# Mutating a minibinder against a SnoaL-like domain-containing protein

The target was a SnoaL-like domain-containing protein.

Target sequence: MAVPSRDVAEQILRASRAQDTEGFVSLLAPDCRIEWPYRPAGLPAGVQGRERIREFLIGQANGLVTFDEYRNTTIHETIDPEVVIVEYEAHGTVVPTGAPLHQTIIAVLRIRDGLVVSYRDYLNPLVLAEALAGVDSDAMGVPQC

Starting binder sequence: MSERERVRRALRIIRDAVRYARENAFSDNESLRDFLDAVEAIVDKHLDEDAPELDPDIVRFLAMGVYFSLKNRGMTDDDEDLREVLRYARRGV

The predicted pose of the binder on its target:
Amino acid sequence: MAVPSRDVAEQILRASRAQDTEGFVSLLAPDCRIEWPYRPAGLPAGVQGRERIREFLIGQANGLVTFDEYRNTTIHETIDPEVVIVEYEAHGTVVPTGAPLHQTIIAVLRIRDGLVVSYRDYLNPLVLAEALAGVDSDAMGVPQC
Amino acid sequence: MSERERVRRALRIIRDAVRYARENAFSDNESLRDFLDAVEAIVDKHLDEDAPELDPDIVRFLAMGVYFSLKNRGMTDDDEDLREVLRYARRGV
């Protein structure tokens, strides 16, 4: 019996909440691509390939921002059985300053044969930019005019 | 300098910082040790002459993770290796 796309999306979010990098990566197709279409500062346009995604996630593990709690998760099934849309809130901390960070996120996932082949993360770039503005500019080197 | 050369230079700087941390700071924290070991494995893989180049943005995130992990454990910007890693975390390759 095929795994419903909704169930794969639930599993990917559970792995994210648990900070379980290998669990997350195990749900990705080998050629999976993650993208950030709103082009938030400090994130790439996308990461192509499961192995490069693993390397990217390892680099973020003790990085600038941690997320401690996810709330109000909603998974929307679509008329395309491969495509699901996820909404959730992520609450975290900017590590160097201790400042709180609250993201509201929409993600569009395409799932095929029980594995994520596309993950478009529409995180809020304005919230991220505002959170990073409080970090010591000498320490971060955030692009400024 | 070519992008390949800039990426490889950054990876060597990250590697130097990780090795310094092992000698001086990280032995009493298993989570930090595991993180630094994972970063070094990635760096060593991509310093192989035949390896595909690592995306410069991923290199920046590796530098950022190393910098803040070590800074949070009391290493300071007076440390030359940490200061070099900060340059890449701040500006990229």
């Amino acid at each position: 019996m095929a795994v419903p796309s909704r169930d794969v999306a639930e599993q990917i979010l559970r792995a994210s909440r648990a900070q379980d990098t290998e669990g997350f990566v195990s749900l990705l197709a080998p050629d999976c691509r993650i993208e950030w279409p709103y082009r938030p500062a400090g994130l790439p346009a996308g990461v192509q390939g499961r192995e490069r995604i693993r390397e990217f996630l390892i680099g973020q593990a003790n990085g600038l921002v941690t997320f401690d709690e996810y709330r109000n998760t909603t998974i929307h099934e679509t008329i395309d059985p491969e495509v699901v849309i996820v909404e959730y809130e992520a609450h975290g901390t900017v590590v160097p300053t201790g400042a709180p960070l609250h993201q509201t996120i929409i993600a569009v996932l395409r799932i095929r044969d029980g594995l994520v082949v596309s993950y478009r993360d529409y995180l809020n770039p304005l919230v991220l930019a505002e959170a990073l503005a409080g970090v010591d500019s000498d320490a971060m080197g955030v692009p400024q005019c | 300098m070519s992008e390949r050369e800039r990426v490889r230079r950054a990876l060597r700087i990250i590697r130097d910082a990780v090795r310094y941390a092992r000698e001086n700071a990280f032995s009493d924290n298993e989570s930090l040790r595991d993180f630094l070991d994972a970063v070094e494995a990635i760096v060593d893989k991509h310093l192989d002459e035949d390896a595909p180049e690592l995306d410069p943005d991923i290199v920046r995130f590796l530098a950022m993770g190393v910098y803040f992990s070590l800074k949070n454990r009391g290493m300071t910007d007076d440390d030359e290796d940490l200061r070099e890693v900060l340059r890449y975390a701040r500006r990229g390759v």

All structures and effects on binding described here came from a prediction model, not from laboratory measurements.

## F35Y and R90A

With F35Y and R90A, predicted binding held about steady. The binder's Phe35, on helix 2, had only brushed target Ile58, Ala61 and Asn62. Its Arg90, on helix 4, had rested against target Asp138 and Met140 and hydrogen-bonded to the Asp138 backbone. Alanine's side chain cannot make that bond, but the mutant's placement was too uncertain to show whether anything compensated. The starting sequence remained the working design.

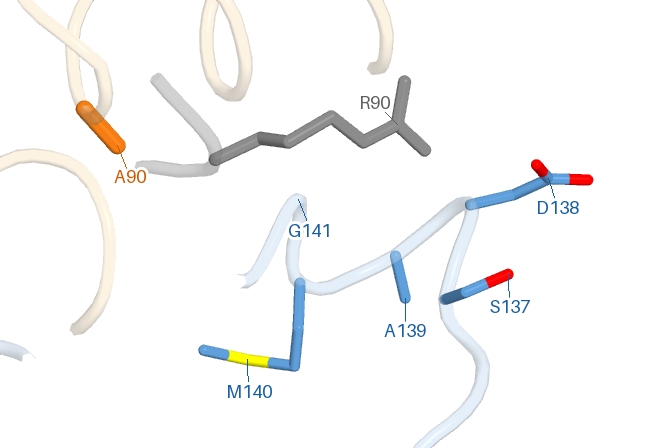
R90A, overlaid on the earlier design's pose, with the old side chain in gray, the new one in orange and target residues Ser137 to Gly141 in blue. In every panel, a dashed line is a polar contact in that particular model; the discussion ignores those that don't recur across predictions.

## D57L and G65L

Swapping in D57L and G65L gave a weaker predicted binder. On binder helix 3, Asp57 had leaned on target Pro44, while Gly65 lay just within reach of target Gly59, Asn62 and Gly63. A leucine may have been too bulky where glycine had left room, but neither new side chain could be placed reliably, and either could have been responsible.

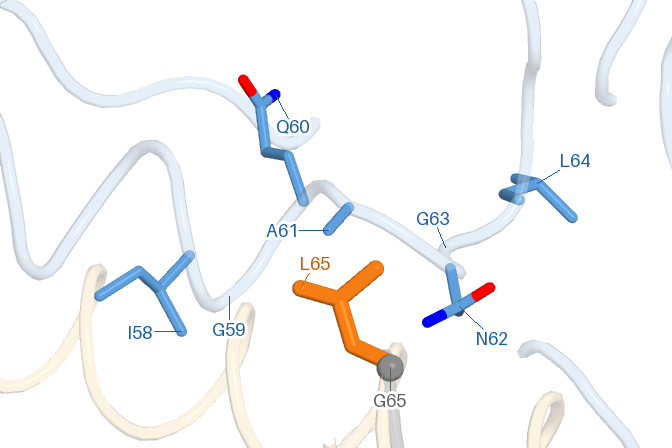
G65L, overlaid on the earlier design's pose, beside target residues Ile58 to Leu64.

## L86F and R90E

In the model, L86F and R90E appeared to leave the design worse at binding. Binder Leu86 had sat against target Ala139, near where binder Arg90 met target Asp138. The new contacts were unclear. Glutamate would plausibly be repelled by that aspartate, though the larger ring at position 86 might also have fitted poorly.

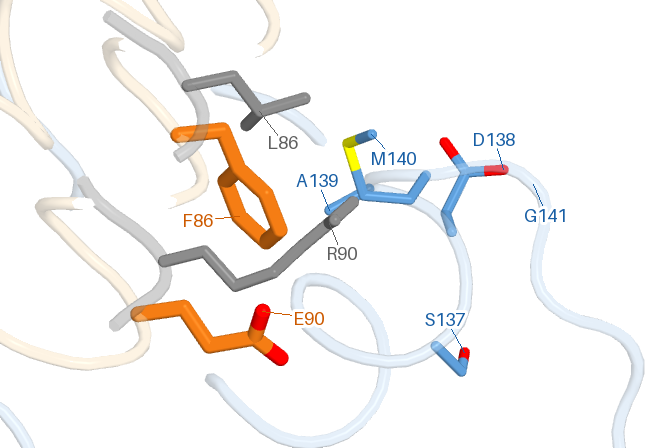
L86F and R90E with target residues Ser137 to Gly141.

## F35L

After F35L, modelled binding moved downward. Leucine kept binder position 35 hydrophobic but gave up the flat ring that had skimmed target Ile58, Ala61 and Asn62. No dependable bound structure emerged, yet the result suggested that hydrophobicity alone was not enough here.

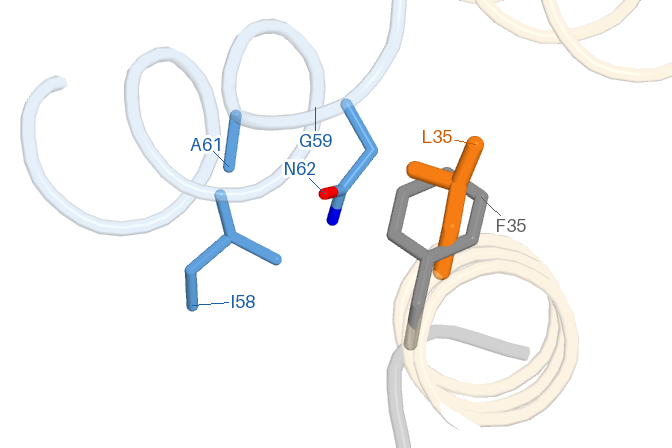
F35L with target Ile58, Gly59, Ala61 and Asn62.

## F61Y

F61Y made little difference to how the design was predicted to bind, and it was not kept. Phe61, on binder helix 3, had lain against target Gly42, Leu43 and Phe56. Tyrosine retains the ring and adds a hydroxyl, so it may have done a similar job, although its position was uncertain.

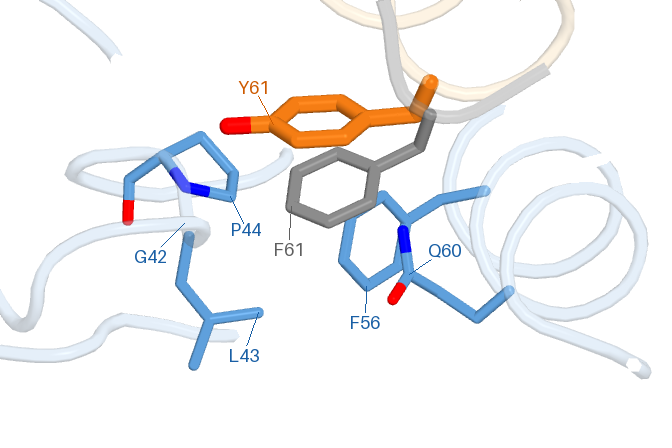
F61Y with target Gly42, Leu43, Pro44, Phe56 and Gln60.

## D81I

The D81I mutant had higher predicted affinity than the working design. Neither aspartate nor isoleucine at this position on binder helix 4 made consistent contact with the target, so the contacts did not explain the gain. Removing a negative charge may have acted indirectly. D81I became part of the working design.

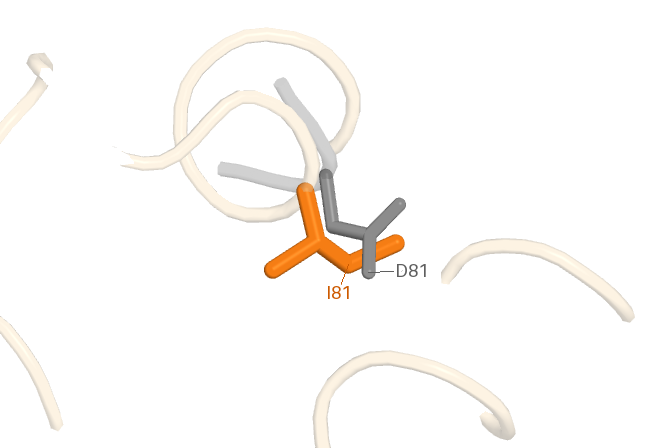
D81I, with no target residue close enough to be drawn.

## M64Y

With M64Y, predicted binding deteriorated relative to the new working design. There, binder Met64 on helix 3 had only grazed target Leu64. A rigid aromatic ring may have been harder to accommodate than flexible methionine, but the model gave no trustworthy placement against which to check that idea.

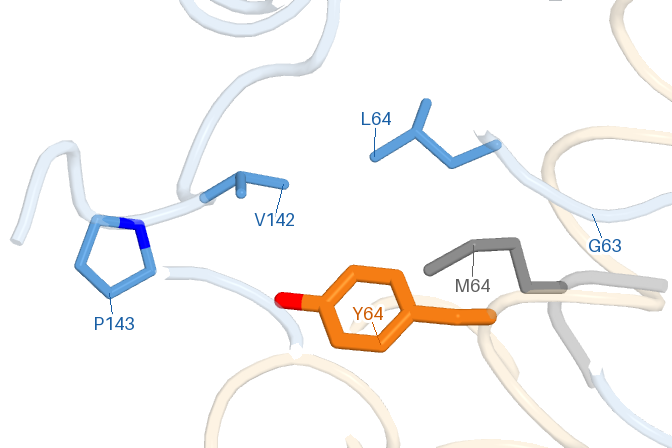
M64Y with target Gly63, Leu64, Val142 and Pro143.

## Y67V

Introducing Y67V left a binder that was expected to be weaker. Tyr67, on binder helix 3, had no regular partner on the target, and the valine's placement was unresolved, so contacts offered no explanation. Valine is smaller and less comfortable in a helix, and it may have unsettled the binder's own fold.

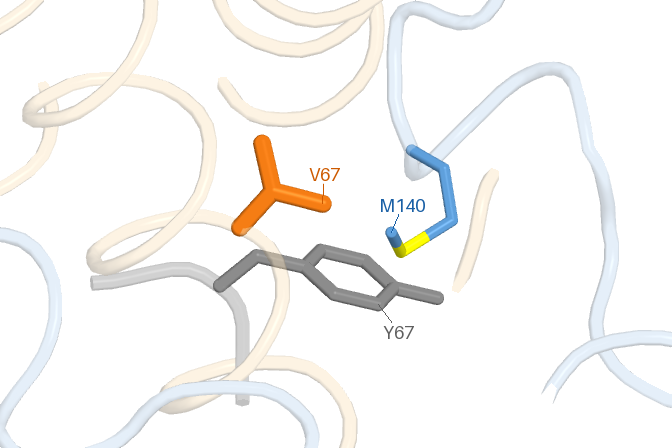
Y67V with target Met140.

## F35A

F35A appeared to make the modelled design worse at binding. In the working design, binder Phe35 rested against target Asn62. Alanine cuts the side chain back to a methyl group, which probably could not reach as far, although the mutant's bound position was uncertain.

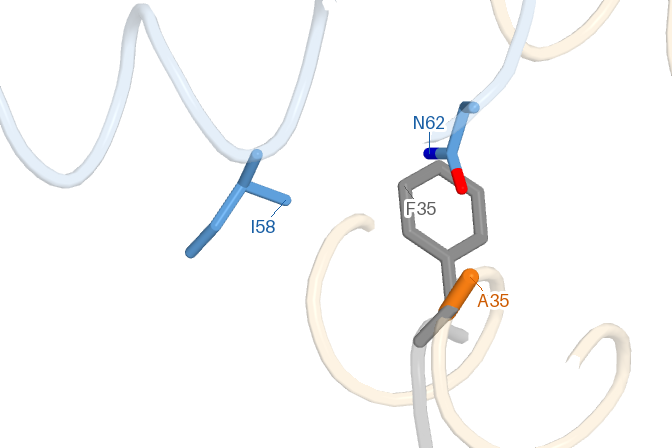
F35A with target Ile58 and Asn62.

## F35V

Per the model, binding after F35V fell. It was unclear whether valine retained any of binder Phe35's contact with target Asn62. Leucine, alanine and valine had now each fallen short as single mutations, which pointed to a preference for a large aromatic side chain.

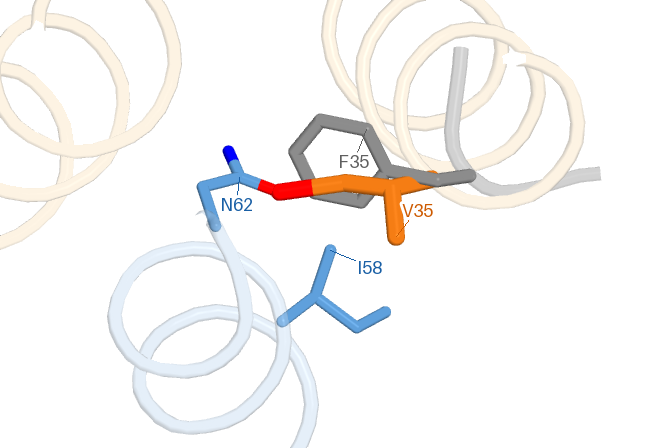
F35V with target Ile58 and Asn62.

## G65S

G65S was predicted to make the design bind much as before. Binder Gly65 had made only glancing contact with target Gly59, Asn62 and Gly63, whereas serine hydrogen-bonded to the Gly59 backbone.

Other contacts shifted too. Binder Phe35, Ile58 and Met64 picked up target Gly59, Val47 and Gly42, respectively, while binder Ile58 lost target Phe56 and binder Phe61 lost target Pro44. The gains and losses may have cancelled out, and the working design kept its glycine.

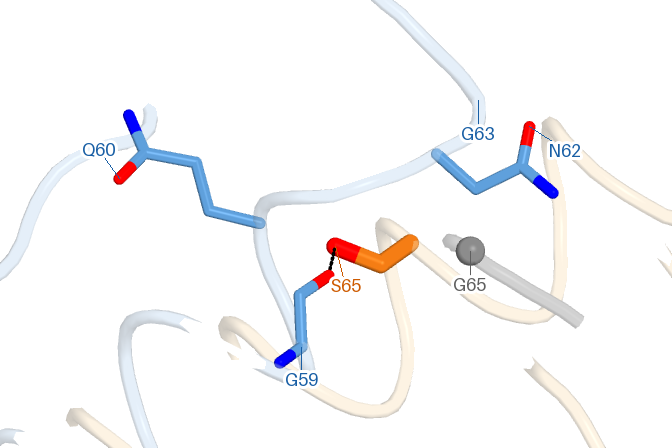
G65S with target Gly59, Gln60, Asn62 and Gly63.

## D55V and F61Y

For the mutant carrying D55V and F61Y, computed affinity was lower. Asp55, in a binder loop, had lightly touched target Arg52, and binder Phe61 had contacted target Leu43, Pro44 and Phe56. Neither replacement could be located with confidence. Since F61Y alone had been neutral in the starting design, suspicion fell on losing the negative charge near Arg52, but D55V was never tested alone.

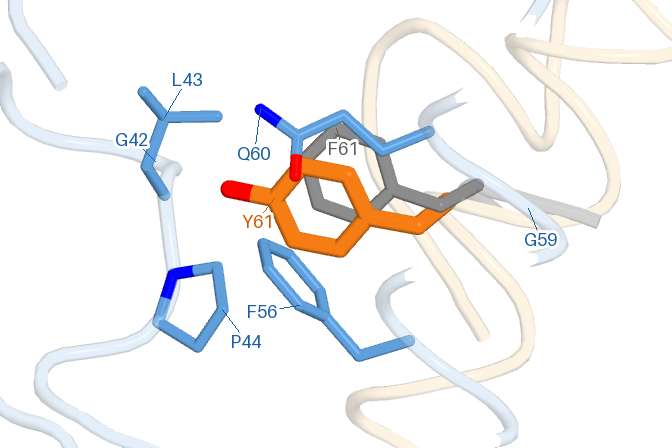
F61Y with target Gly42, Leu43, Pro44, Phe56, Gly59 and Gln60.

## I42F and L62A

With I42F and L62A, modelled binding declined. Ile42, on binder helix 2, had nestled against target Glu55 and Ile58, while Leu62, on binder helix 3, brushed target Glu55 and Gly59. Phenylalanine might have crowded this patch, or alanine might have left a hollow beside it. The paired mutations, with no reliable structure, left that question open.

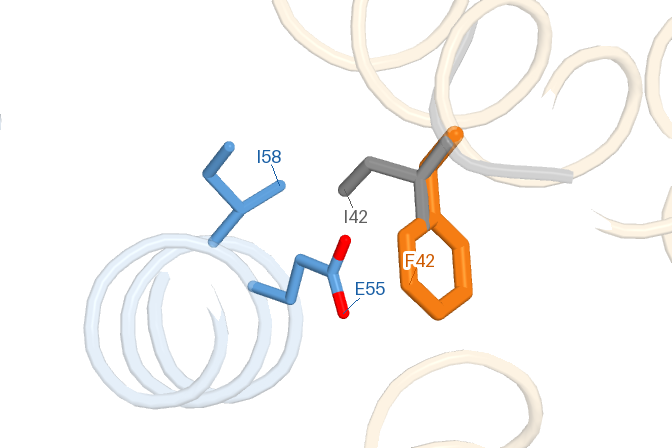
I42F, overlaid on the earlier design's pose, beside target Glu55 and Ile58.

## F61S

Swapping in F61S produced a far stronger predicted binder. The binder's phenylalanine had covered target Leu43, Pro44 and Phe56. Serine stayed in contact with Phe56 and formed hydrogen bonds to the backbones of target Phe56 and Gln60, as well as to the Gln60 side chain. Further along helix 3, binder Ser69 came to rest against target Asn62.

A likely reading is that the small side chain let the helix settle closer, while its hydroxyl engaged polar groups that a phenyl ring could not. Tyrosine also has a hydroxyl, but carries it at the far end of a bulky ring, which may be why it had brought no gain. F61S joined D81I in the working design.

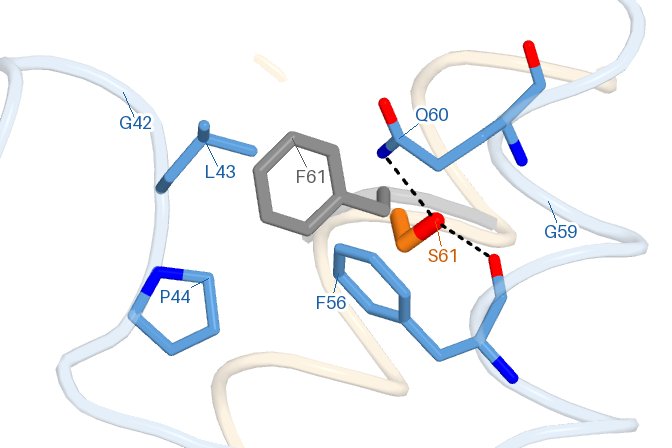
F61S with target Gly42, Leu43, Pro44, Phe56, Gly59 and Gln60.

## F35T and R60L

In the model, F35T and R60L appeared to leave the design poorer at binding. Binder position 35 exchanged its contact with target Ile58 for a hydrogen bond to target Asn62. Binder Arg60 had grazed target Gly42, whereas leucine lay against target Val142, and binder Asn72 gained contact with target Val95.

However, binder Ser61 lost its bond to the target Gln60 backbone, and binder Ser69 parted from target Asn62. The new contacts may not have repaid the loss of the ring and of interactions that had arrived with F61S, though the two mutations' effects could not be separated.

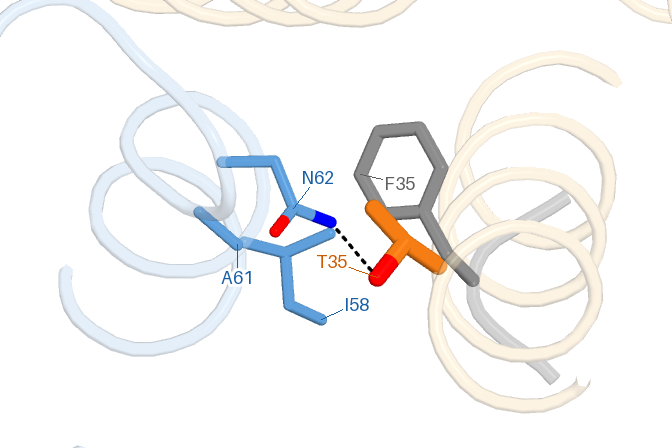
F35T with target Ile58, Ala61 and Asn62.

## E3R and A41D

After E3R and A41D, predicted binding moved upward. Neither binder position, on helices 1 and 2 respectively, touched the target consistently before or after. The one contact gained was between binder Phe35 and target Asn62. The altered surface charges may have acted indirectly, but the contacts did not establish how, or which mutation mattered. Both entered the working design.

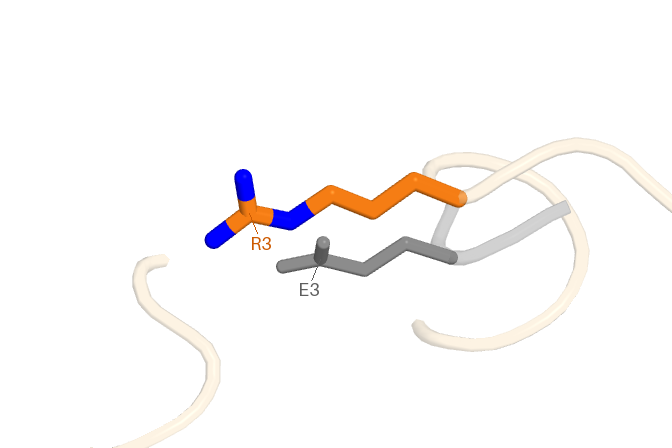
E3R, with no target residue close enough to be drawn.

## L62N

L62N made the design bind far worse in the prediction. Binder Leu62 had only skimmed target Glu55 and Gly59. Asparagine kept those faint contacts and added equally faint ones with target Phe56 and Gln60, while binder Phe35 lost its contact with target Ile58.

Asparagine gained no hydrogen bond to the target, and shielding a polar amide from water without a partner is generally costly. Leucine may also have supported the binder's own packing, which would fit the earlier decline when L62A accompanied I42F.

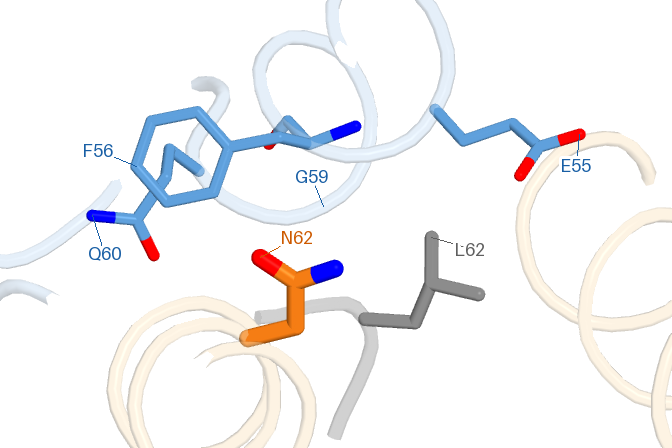
L62N with target Glu55, Phe56, Gly59 and Gln60.

## M75L and E84D

The mutant with M75L and E84D had a predicted affinity similar to the working design's. Both were conservative changes, in a binder loop and helix 4 respectively, and neither the old nor the new residues made lasting contact with the target. Binder Leu86 lost touch with target Ala139 at no evident cost. The pair was not carried forward.

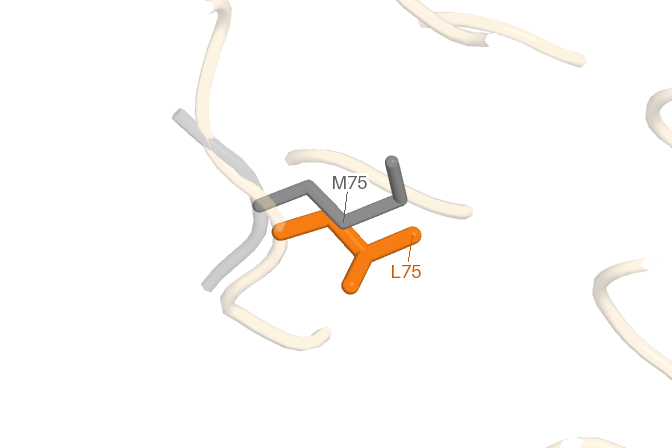
M75L, with no target residue close enough to be drawn.

## E49D and E53P

With E49D and E53P, computed binding stayed roughly level. Neither of these binder loop glutamates had a stable target contact in the working design. Asp49 likewise had none, Pro53 just reached target Arg52, and binder Ser69 lost contact with target Asn62. These small shifts seemed to matter little, and the working design was left unchanged.

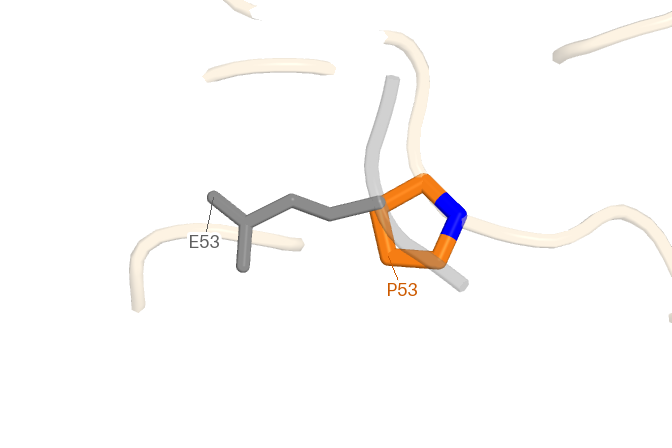
E53P, with no target residue close enough to be drawn.

## The final design

The best design combined E3R, A41D, F61S and D81I. It was predicted to bind far better than the starting design, and its interface was modelled with confidence.

Final binder sequence: MSRRERVRRALRIIRDAVRYARENAFSDNESLRDFLDAVEDIVDKHLDEDAPELDPDIVRSLAMGVYFSLKNRGMTDDDEILREVLRYARRGV

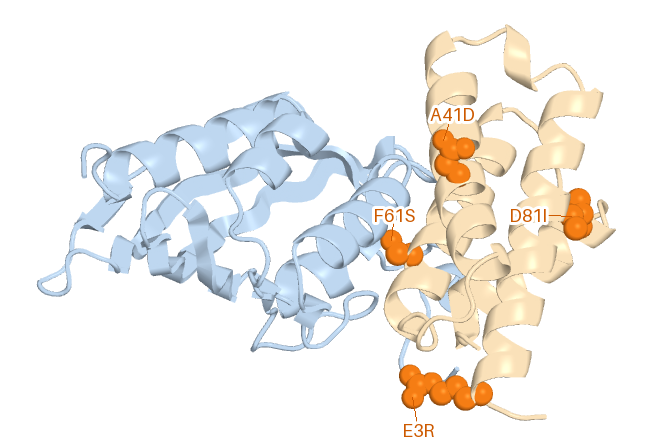
The final complex, with the target in pale blue, the binder in pale orange and the side chains changed by E3R, A41D, F61S and D81I as orange spheres.

## What this target wants from a binder

The predictions favored a binder whose helices 2 and 3 met the target from Arg52 to Leu64. The clearest preference was for a small hydrogen-bonding side chain at binder position 61, where serine engaged the target's Phe56 backbone and Gln60 side chain. Nearby, they favored an aromatic ring at binder position 35, against target Ile58 and Asn62, and a hydrophobic leucine at binder position 62.

Other positions carried the final interface without having been tested individually. On binder helix 2, nonpolar Ala38 and Ile42 covered target Ile58, and His46 hydrogen-bonded to target Glu55. On binder helix 3, Asp57 met target Pro44, Ile58 lay along target Arg52 and Glu55, Arg60 bonded to the target Met140 backbone, aromatic Phe68 bridged target Leu64, Pro96 and Ala139, and Ser69 touched target Asn62. On binder helix 4, Leu86 sat against target Ala139 and positively charged Arg90 formed a salt bridge with target Asp138.

In the binder, the predictions disfavored smaller aliphatic residues at 35, tyrosine at 64, valine at 67 and especially asparagine at 62. Paired mutations gave more tentative warnings against extra bulk at 42 or 65 and a negative charge at 90. Away from the interface, the model favored Ile81 and the Arg3 and Asp41 pair, for reasons the contacts did not reveal.